A binder for the strands of a β-barrel has to grip a broad, curved sheet, and at this site the chemistry is mixed: threonines, each offering both a methyl and a hydroxyl, lie among leucine, valine and phenylalanine, with charged loops at the edges. The problem is to cover the greasy parts without stranding the polar groups. The target here was a THAP4-like heme-binding beta-barrel domain-containing protein from Asticcacaulis.

Target sequence: MYVRAYRSALGLGLSLALMVSVAQPGQAQPAPRPETLQAGLSGRWSGYLEYRDYQSNEAFRLPMVSYMSVAPDTVTVTRLSSFDDGPQTGMVFITTTTLYGDTGATSAMFRKGRVVEVVTDQARVARAVDAVHWTVIFERDGVDGGQESHIRETETRDGDTLTRLKEVKPLGGEDSAYVFRNITVLSRAPSVP

The starting design was a 90-residue minibinder: MEKKRFFLGKNGGNKMYVDIPENPDDDKYVEIVVDQYSEDADEDDEPEKSYKGKIPIEEFMDMFDVAYDELGFDDFDGIKELLEKYRKKS

Co-folded model of the target and the binder:
């Protein structure tokens, strides 16, 4: 009995297709995509990066500013970040551009004195209440502190606050929990006239 | 419109490029391109998917100028040379 290759299910298939066709693109309201939520990030953000020394576990906090720009195409986001590393070191600049695809995000990171670093994250929306209250999770495998790791970055916007938490666990450590590596905590700066 | 493609790097089966217009009068945007390959792809295979985005060329110049020292291979020198055409245009 041939049940599944029923091409003359045009009656049934057309009926199902017509019912599905009633849900035209203009009628559907799909869940927000990561880049749609990121689109509201254009502007200036200021706050700090907190990280811990991998040997001593001592916490360090650097003041930072990030200028974020979302391109008109809505799938490309650029971040120019500066970090105040104290009077001895001065300002450190790191710039990223991120291009969103169907299921992920690929970023190029530009830093003085280093080759361009390219990474690919899987990106998913964990929470989306509205345009300024959401959580996006980025996940990749990569090297952290000289160790191959599962890397998870959780970016959360709550109004004018934006946080990005980086957590890691060793690749191959099946029962390991994710551990804190760093967090940025930013507030949306007022526009400069 | 003529654009020159520069390789930025690869990761996880993705290759990332920037396409910069050869003539400053033609376009004020660069294209960021990601070609996504299957994990089993051969070197001559076409990408499974390709994604493109556009950013203003001034923004790309700011990114490139802030972060980059000469690395000693032609693609980066090519980017620097081409961006100088846009600086002289303004």
């Amino acid at each position: 009995m041939y049940v599944r290759a029923y091409r003359s299910a045009l009656g049934l298939g057309l009926s199902l297709a017509l019912m599905v066709s009633v849900a035209q693109p203009g009628q559907a309201q799909p869940a927000p995509r990561p880049e749609t939520l990121q689109a509201g990030l254009s502007g200036r953000w200021s706050g700090y990066l907190e990280y811990r020394d991998y040997q001593s576990n001592e916490a360090f906090r650097l003041p930072m500013v990030s200028y974020m720009s979302v391109a008109p195409d809505t799938v490309t986001v650029t971040r120019l970040s500066s970090f105040d590393d104290g009077p001895q070191t001065g300002m450190v600049f790191i710039t990223t551009t991120t291009l969103y695809g169907d299921t992920g995000a690929t970023s190029a990171m530009f830093r003085k004195g280093r080759v361009v670093e390219v990474v690919t994250d899987q990106a998913r929306v964990a929470r989306a209440v509205d345009a300024v209250h959401w959580t996006v999770i980025f996940e990749r495998d990569g090297v952290d502190g000289g160790q191959e790791s599962h890397i998870r970055e959780t970016e959360t916007r709550d109004g004018d606050t934006l946080t990005r938490l980086k957590e890691v666990k060793p690749l191959g450590g099946e029962d390991s929990a994710y551990v804190f590596r760093n967090i940025t905590v930013l507030s949306r700066a007022p526009s400069v006239p | 419109m003529e654009k020159k493609r520069f390789f930025l790097g690869k990761n996880g089966g993705n290759k990332m490029y920037v396409d910069i217009p050869e003539n400053p009068d033609d376009d004020k945007y660069v294209e960021i391109v990601v070609d996504q390959y299957s994990e089993d792809a051969d070197e001559d295979d076409e990408p499974e998917k390709s994604y493109k985005g556009k950013i203003p060329i001034e923004e790309f110049m700011d990114m490139f100028d802030v972060a980059y020292d000469e690395l000693g291979f032609d693609d980066f020198d090519g980017i620097k040379e081409l961006l100088e055409k846009y600086r002289k245009k303004s």

Every structure and every effect on binding was computed, and none was measured. Each mutant was made from the best design so far, the baseline, and compared with it.

M16L, in the binder's second strand, sharply reduced predicted binding. The methionine had lain across target T106, S107, A108 and V118, and with leucine there the binder could no longer be placed reliably. Leucine is similarly hydrophobic but shorter and branched, so this patch probably needed the reach and flexibility of methionine.

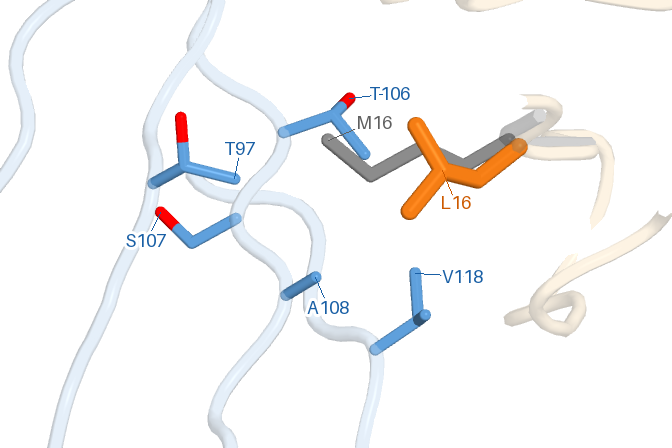
M16L laid onto the baseline pose, with the old side chain in gray, the new one in orange and target T97, T106, S107, A108 and V118 in blue. The close-ups each come from a single predicted structure, whose polar contacts are dashed; the discussion ignores those that don't recur across predictions.

With M63Q, in the first helix, computed binding went up. Methionine had rested against target T78, T95, T97 and F110; glutamine kept the T95 contact and formed a hydrogen bond to T97. An amide plausibly suited this threonine cluster because it could pair with a hydroxyl that methionine merely covered. Although the backbone of binder N11 lost its hydrogen bond to target T120, this mutant became the baseline.

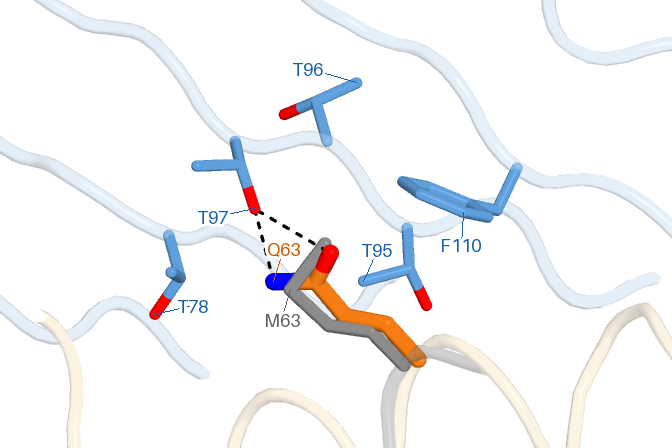
M63Q beside target T78, T95, T96, T97 and F110.

F76Y, in the second helix, sent computed binding far down. The phenylalanine had touched target V116, whereas the mutant had no dependable binding mode. Tyrosine adds only a hydroxyl, which may have been too polar or too bulky for the ring's surroundings.

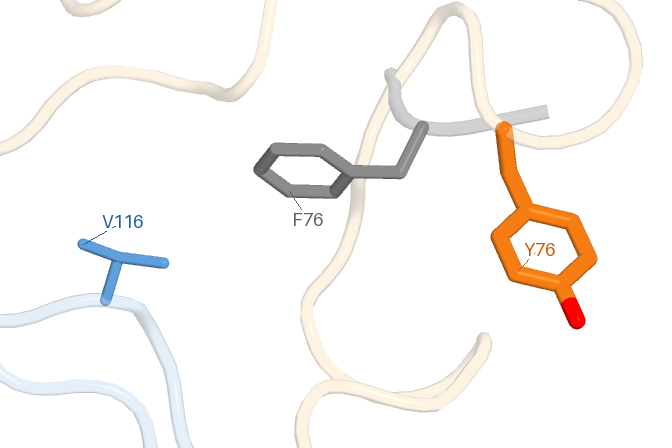
F76Y near target V116.

Y51E, in the fourth strand, improved predicted binding and was carried forward alongside M63Q. Tyrosine had leaned on target L99, G101 and D102. Glutamate instead sat against G101 and T103, making hydrogen bonds to the backbone of D102 and T103 and to the T103 hydroxyl. Binder N14, Q36 and K49 also picked up contacts with target T103. This polar network apparently outweighed the cost of bringing a carboxylate close to the negatively charged D102.

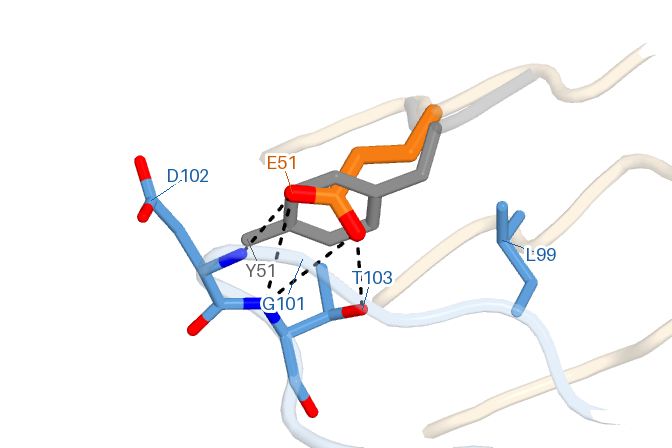
Y51E with target L99, G101, D102 and T103.

I55L, further along the same strand, raised computed binding and joined the baseline. Isoleucine had contacted target A71 and T76, while leucine met T76 and T78. Moving the branch one carbon outward thus traded a loop contact for a strand contact, which may have seated the side chain better on the sheet.

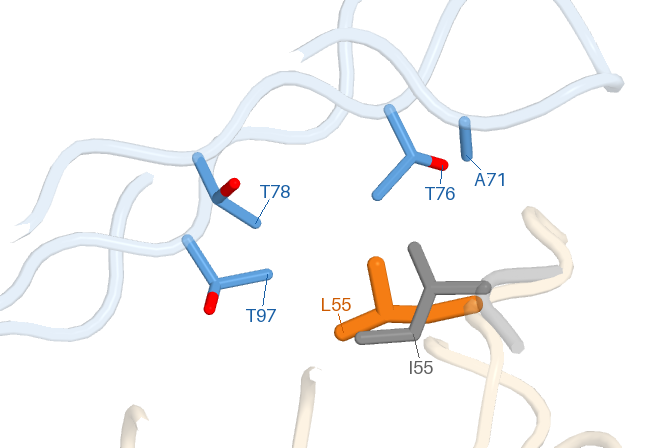
I55L among target A71, T76, T78 and T97.

After F60Y, in the first helix, predicted binding was greatly reduced. The phenylalanine had only grazed target F110, yet the mutant gave no convincing complex. So slight a contact did not explain the loss; perhaps the ring belonged to the binder's own core, where a hydroxyl would be hard to accommodate.

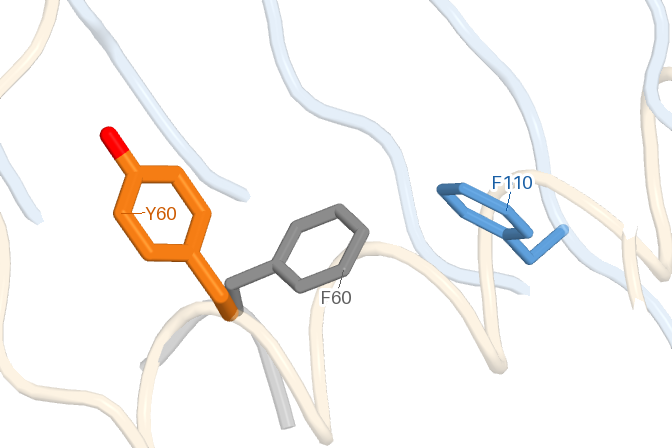
F60Y overlaid on the baseline pose near target F110.

G72V, in the loop after the first helix, left predicted binding essentially unchanged. Glycine had made no lasting contact, whereas valine touched target R114 and V115 and formed a main-chain hydrogen bond with R114. Binder E70 also engaged target K112 and G113, but binder A67 lost its contact with target F110. The gains may have been offset by that loss or by the cost of rearranging the loop, and the substitution was not kept.

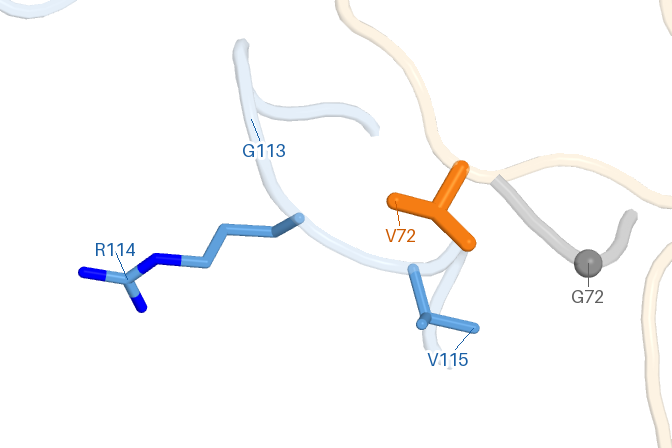
G72V with target G113, R114 and V115, the earlier binder laid onto the mutant's pose.

Q36G, in the third strand, made little difference to computed binding, and the baseline stood. Removing the side chain removed its contact with target T103, which suggested that this contact contributed little.

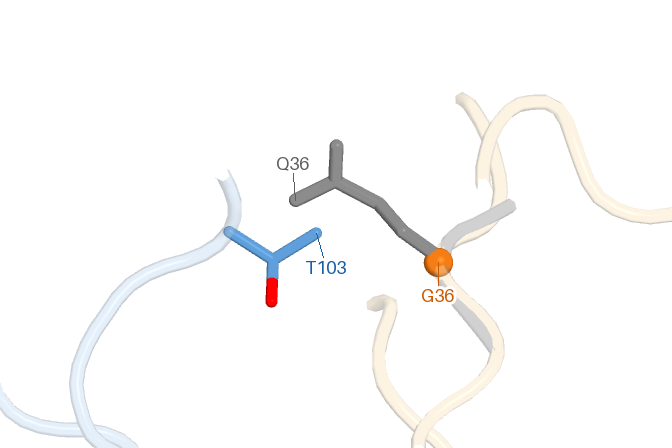
Q36G next to target T103.

With Q36T, predicted binding stayed about level. Threonine preserved the contact with target T103 and added a hydrogen bond to it. However, binder K49 and E51 stopped packing against T103, and E51 lost its bond to that residue's backbone. The neighbours seemed to be competing for one partner, and glutamine was retained.

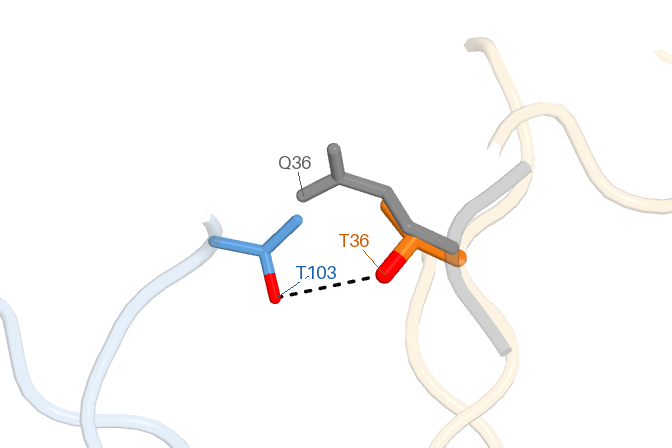
Q36T next to target T103.

E51Q left computed binding about where it was. Glutamine reproduced the glutamate's packing against target G101 and T103 and its hydrogen bonds to D102 and T103, without the like charge near D102. Since relieving that repulsion brought no clear gain, hydrogen bonding probably mattered more here than charge. The baseline kept glutamate.

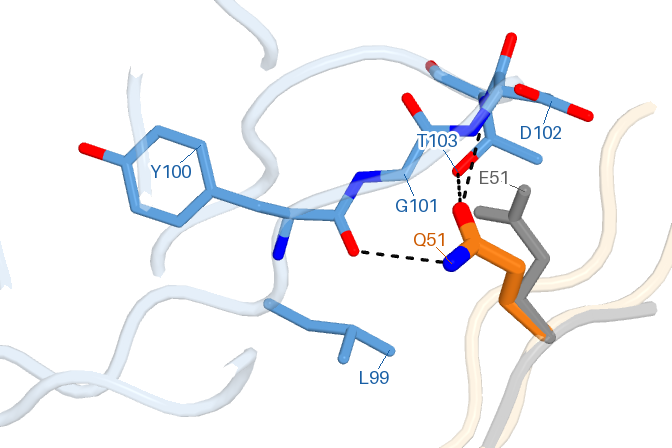
E51Q alongside target L99, Y100, G101, D102 and T103.

M16Q brought computed binding steeply down. No trustworthy arrangement replaced the one in which methionine had covered target T106, S107, A108 and V118. Glutamine is close to methionine in length but polar, and leucine had been nonpolar but differently shaped, so the position appeared to need both the shape and the hydrophobicity.

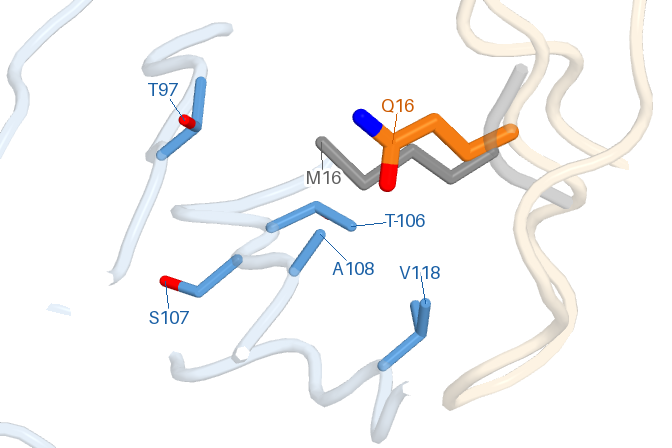
M16Q overlaid on the baseline pose with target T97, T106, S107, A108 and V118.

For I32V, in the third strand, predicted binding was much reduced. Isoleucine had pressed against target T97 and L99, and with valine the binder's position became uncertain. The two differ by a single methylene, implying closely fitted packing, whether against the target or within the binder.

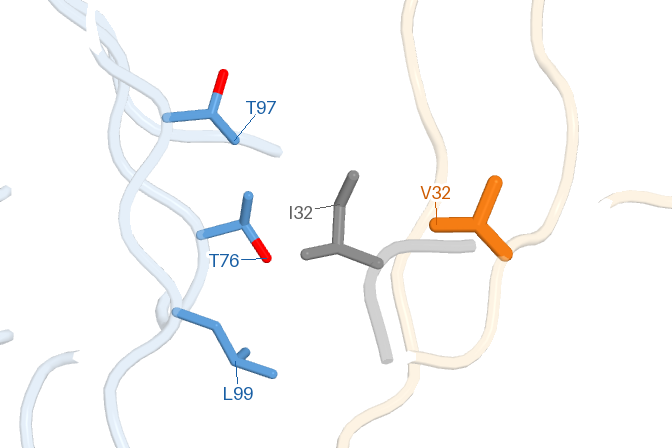
I32V overlaid on the baseline pose with target T76, T97 and L99.

G9L, in the first strand, caused a large drop in computed binding. Glycine had lain just within reach of target V118, and the mutant could not be placed with any certainty. There may simply have been no room for a side chain, or the backbone may have needed glycine's conformational freedom.

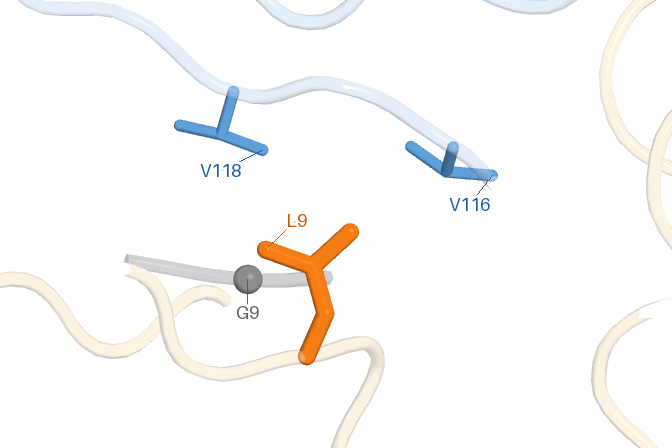
G9L near target V116 and V118.

With F60L, computed binding fell far below the baseline. As with tyrosine at this position, no reliable complex emerged, although the original ring had scarcely met target F110. That both a more polar ring and a smaller aliphatic group fared badly pointed to a structural role for phenylalanine, possibly in holding the first helix in place.

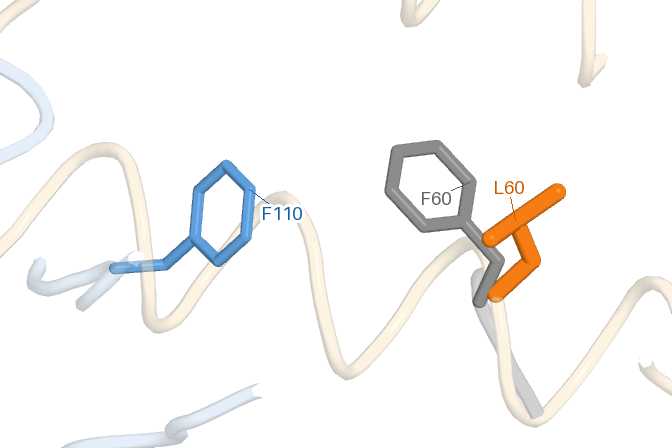
F60L overlaid on the baseline pose near target F110.

F64L, one helical turn further on, had no appreciable effect on predicted binding and was not adopted. Leucine made fuller contact with target F110 than the phenylalanine had. Binder Q63 and E70 gained contacts with target T96 and K112, respectively, while binder A67 lost F110, so the packing seemed to have been redistributed with no net gain.

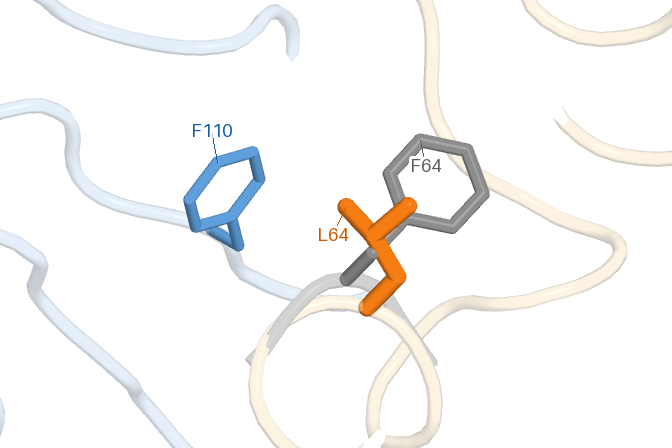
F64L beside target F110.

Under F64M, computed binding also held roughly steady, and phenylalanine stayed. Methionine likewise settled against target F110, with binder Q63 gaining target T96 and binder A67 losing F110. Position 64 appeared to accept hydrophobic side chains of several shapes.

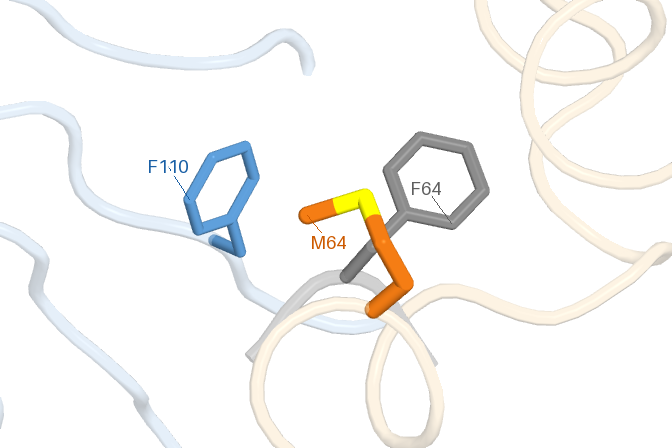
F64M beside target F110.

K52R, in the fourth strand, left predicted binding practically unchanged and was not carried forward. Lysine and arginine each only brushed target L99, consistent with a peripheral position where one long positive side chain could stand in for another.

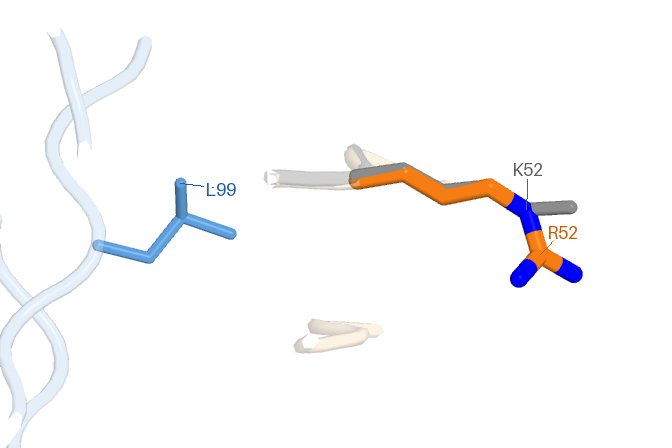
K52R near target L99.

The best design overall was M63Q+Y51E+I55L, with predicted binding greatly improved over the start and a confidently modelled interface.

Final sequence: MEKKRFFLGKNGGNKMYVDIPENPDDDKYVEIVVDQYSEDADEDDEPEKSEKGKLPIEEFMDQFDVAYDELGFDDFDGIKELLEKYRKKS

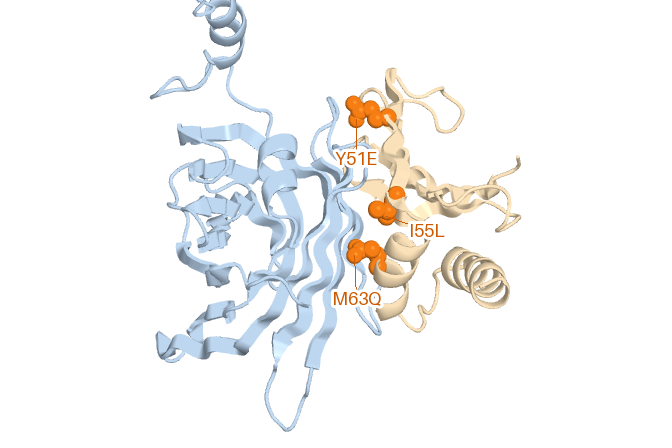
The whole final complex, with the target in pale blue, the binder in pale orange and the side chains of M63Q+Y51E+I55L as orange spheres.

Taken together, the predictions favored closely fitted hydrophobic side chains on the target's strands: binder M16 across target T106, S107, A108 and V118, binder I32 against T97 and L99, and binder L55 against T76 and T78. Alongside these they favored polar groups that could pair with threonine hydroxyls and backbone. Glutamine at binder position 63 did so in the final model, bonding to the target's T97 side chain and to the backbone of R79, T96 and T97 while contacting T78, T95 and F110. At binder position 51, either glutamate or glutamine served to engage the target loop from G101 to T103.

The predictions also favored keeping binder G9, F60 and F76, however modest their direct contacts looked. The substitutions to avoid were a branched or polar replacement for M16, a shorter side chain at 32, bulk at 9, a ring hydroxyl at 60 or 76, and loss of the ring at 60. Binder positions 36, 52, 64 and 72 tolerated what was tried, but new contacts there tended to displace existing ones and left computed binding about the same.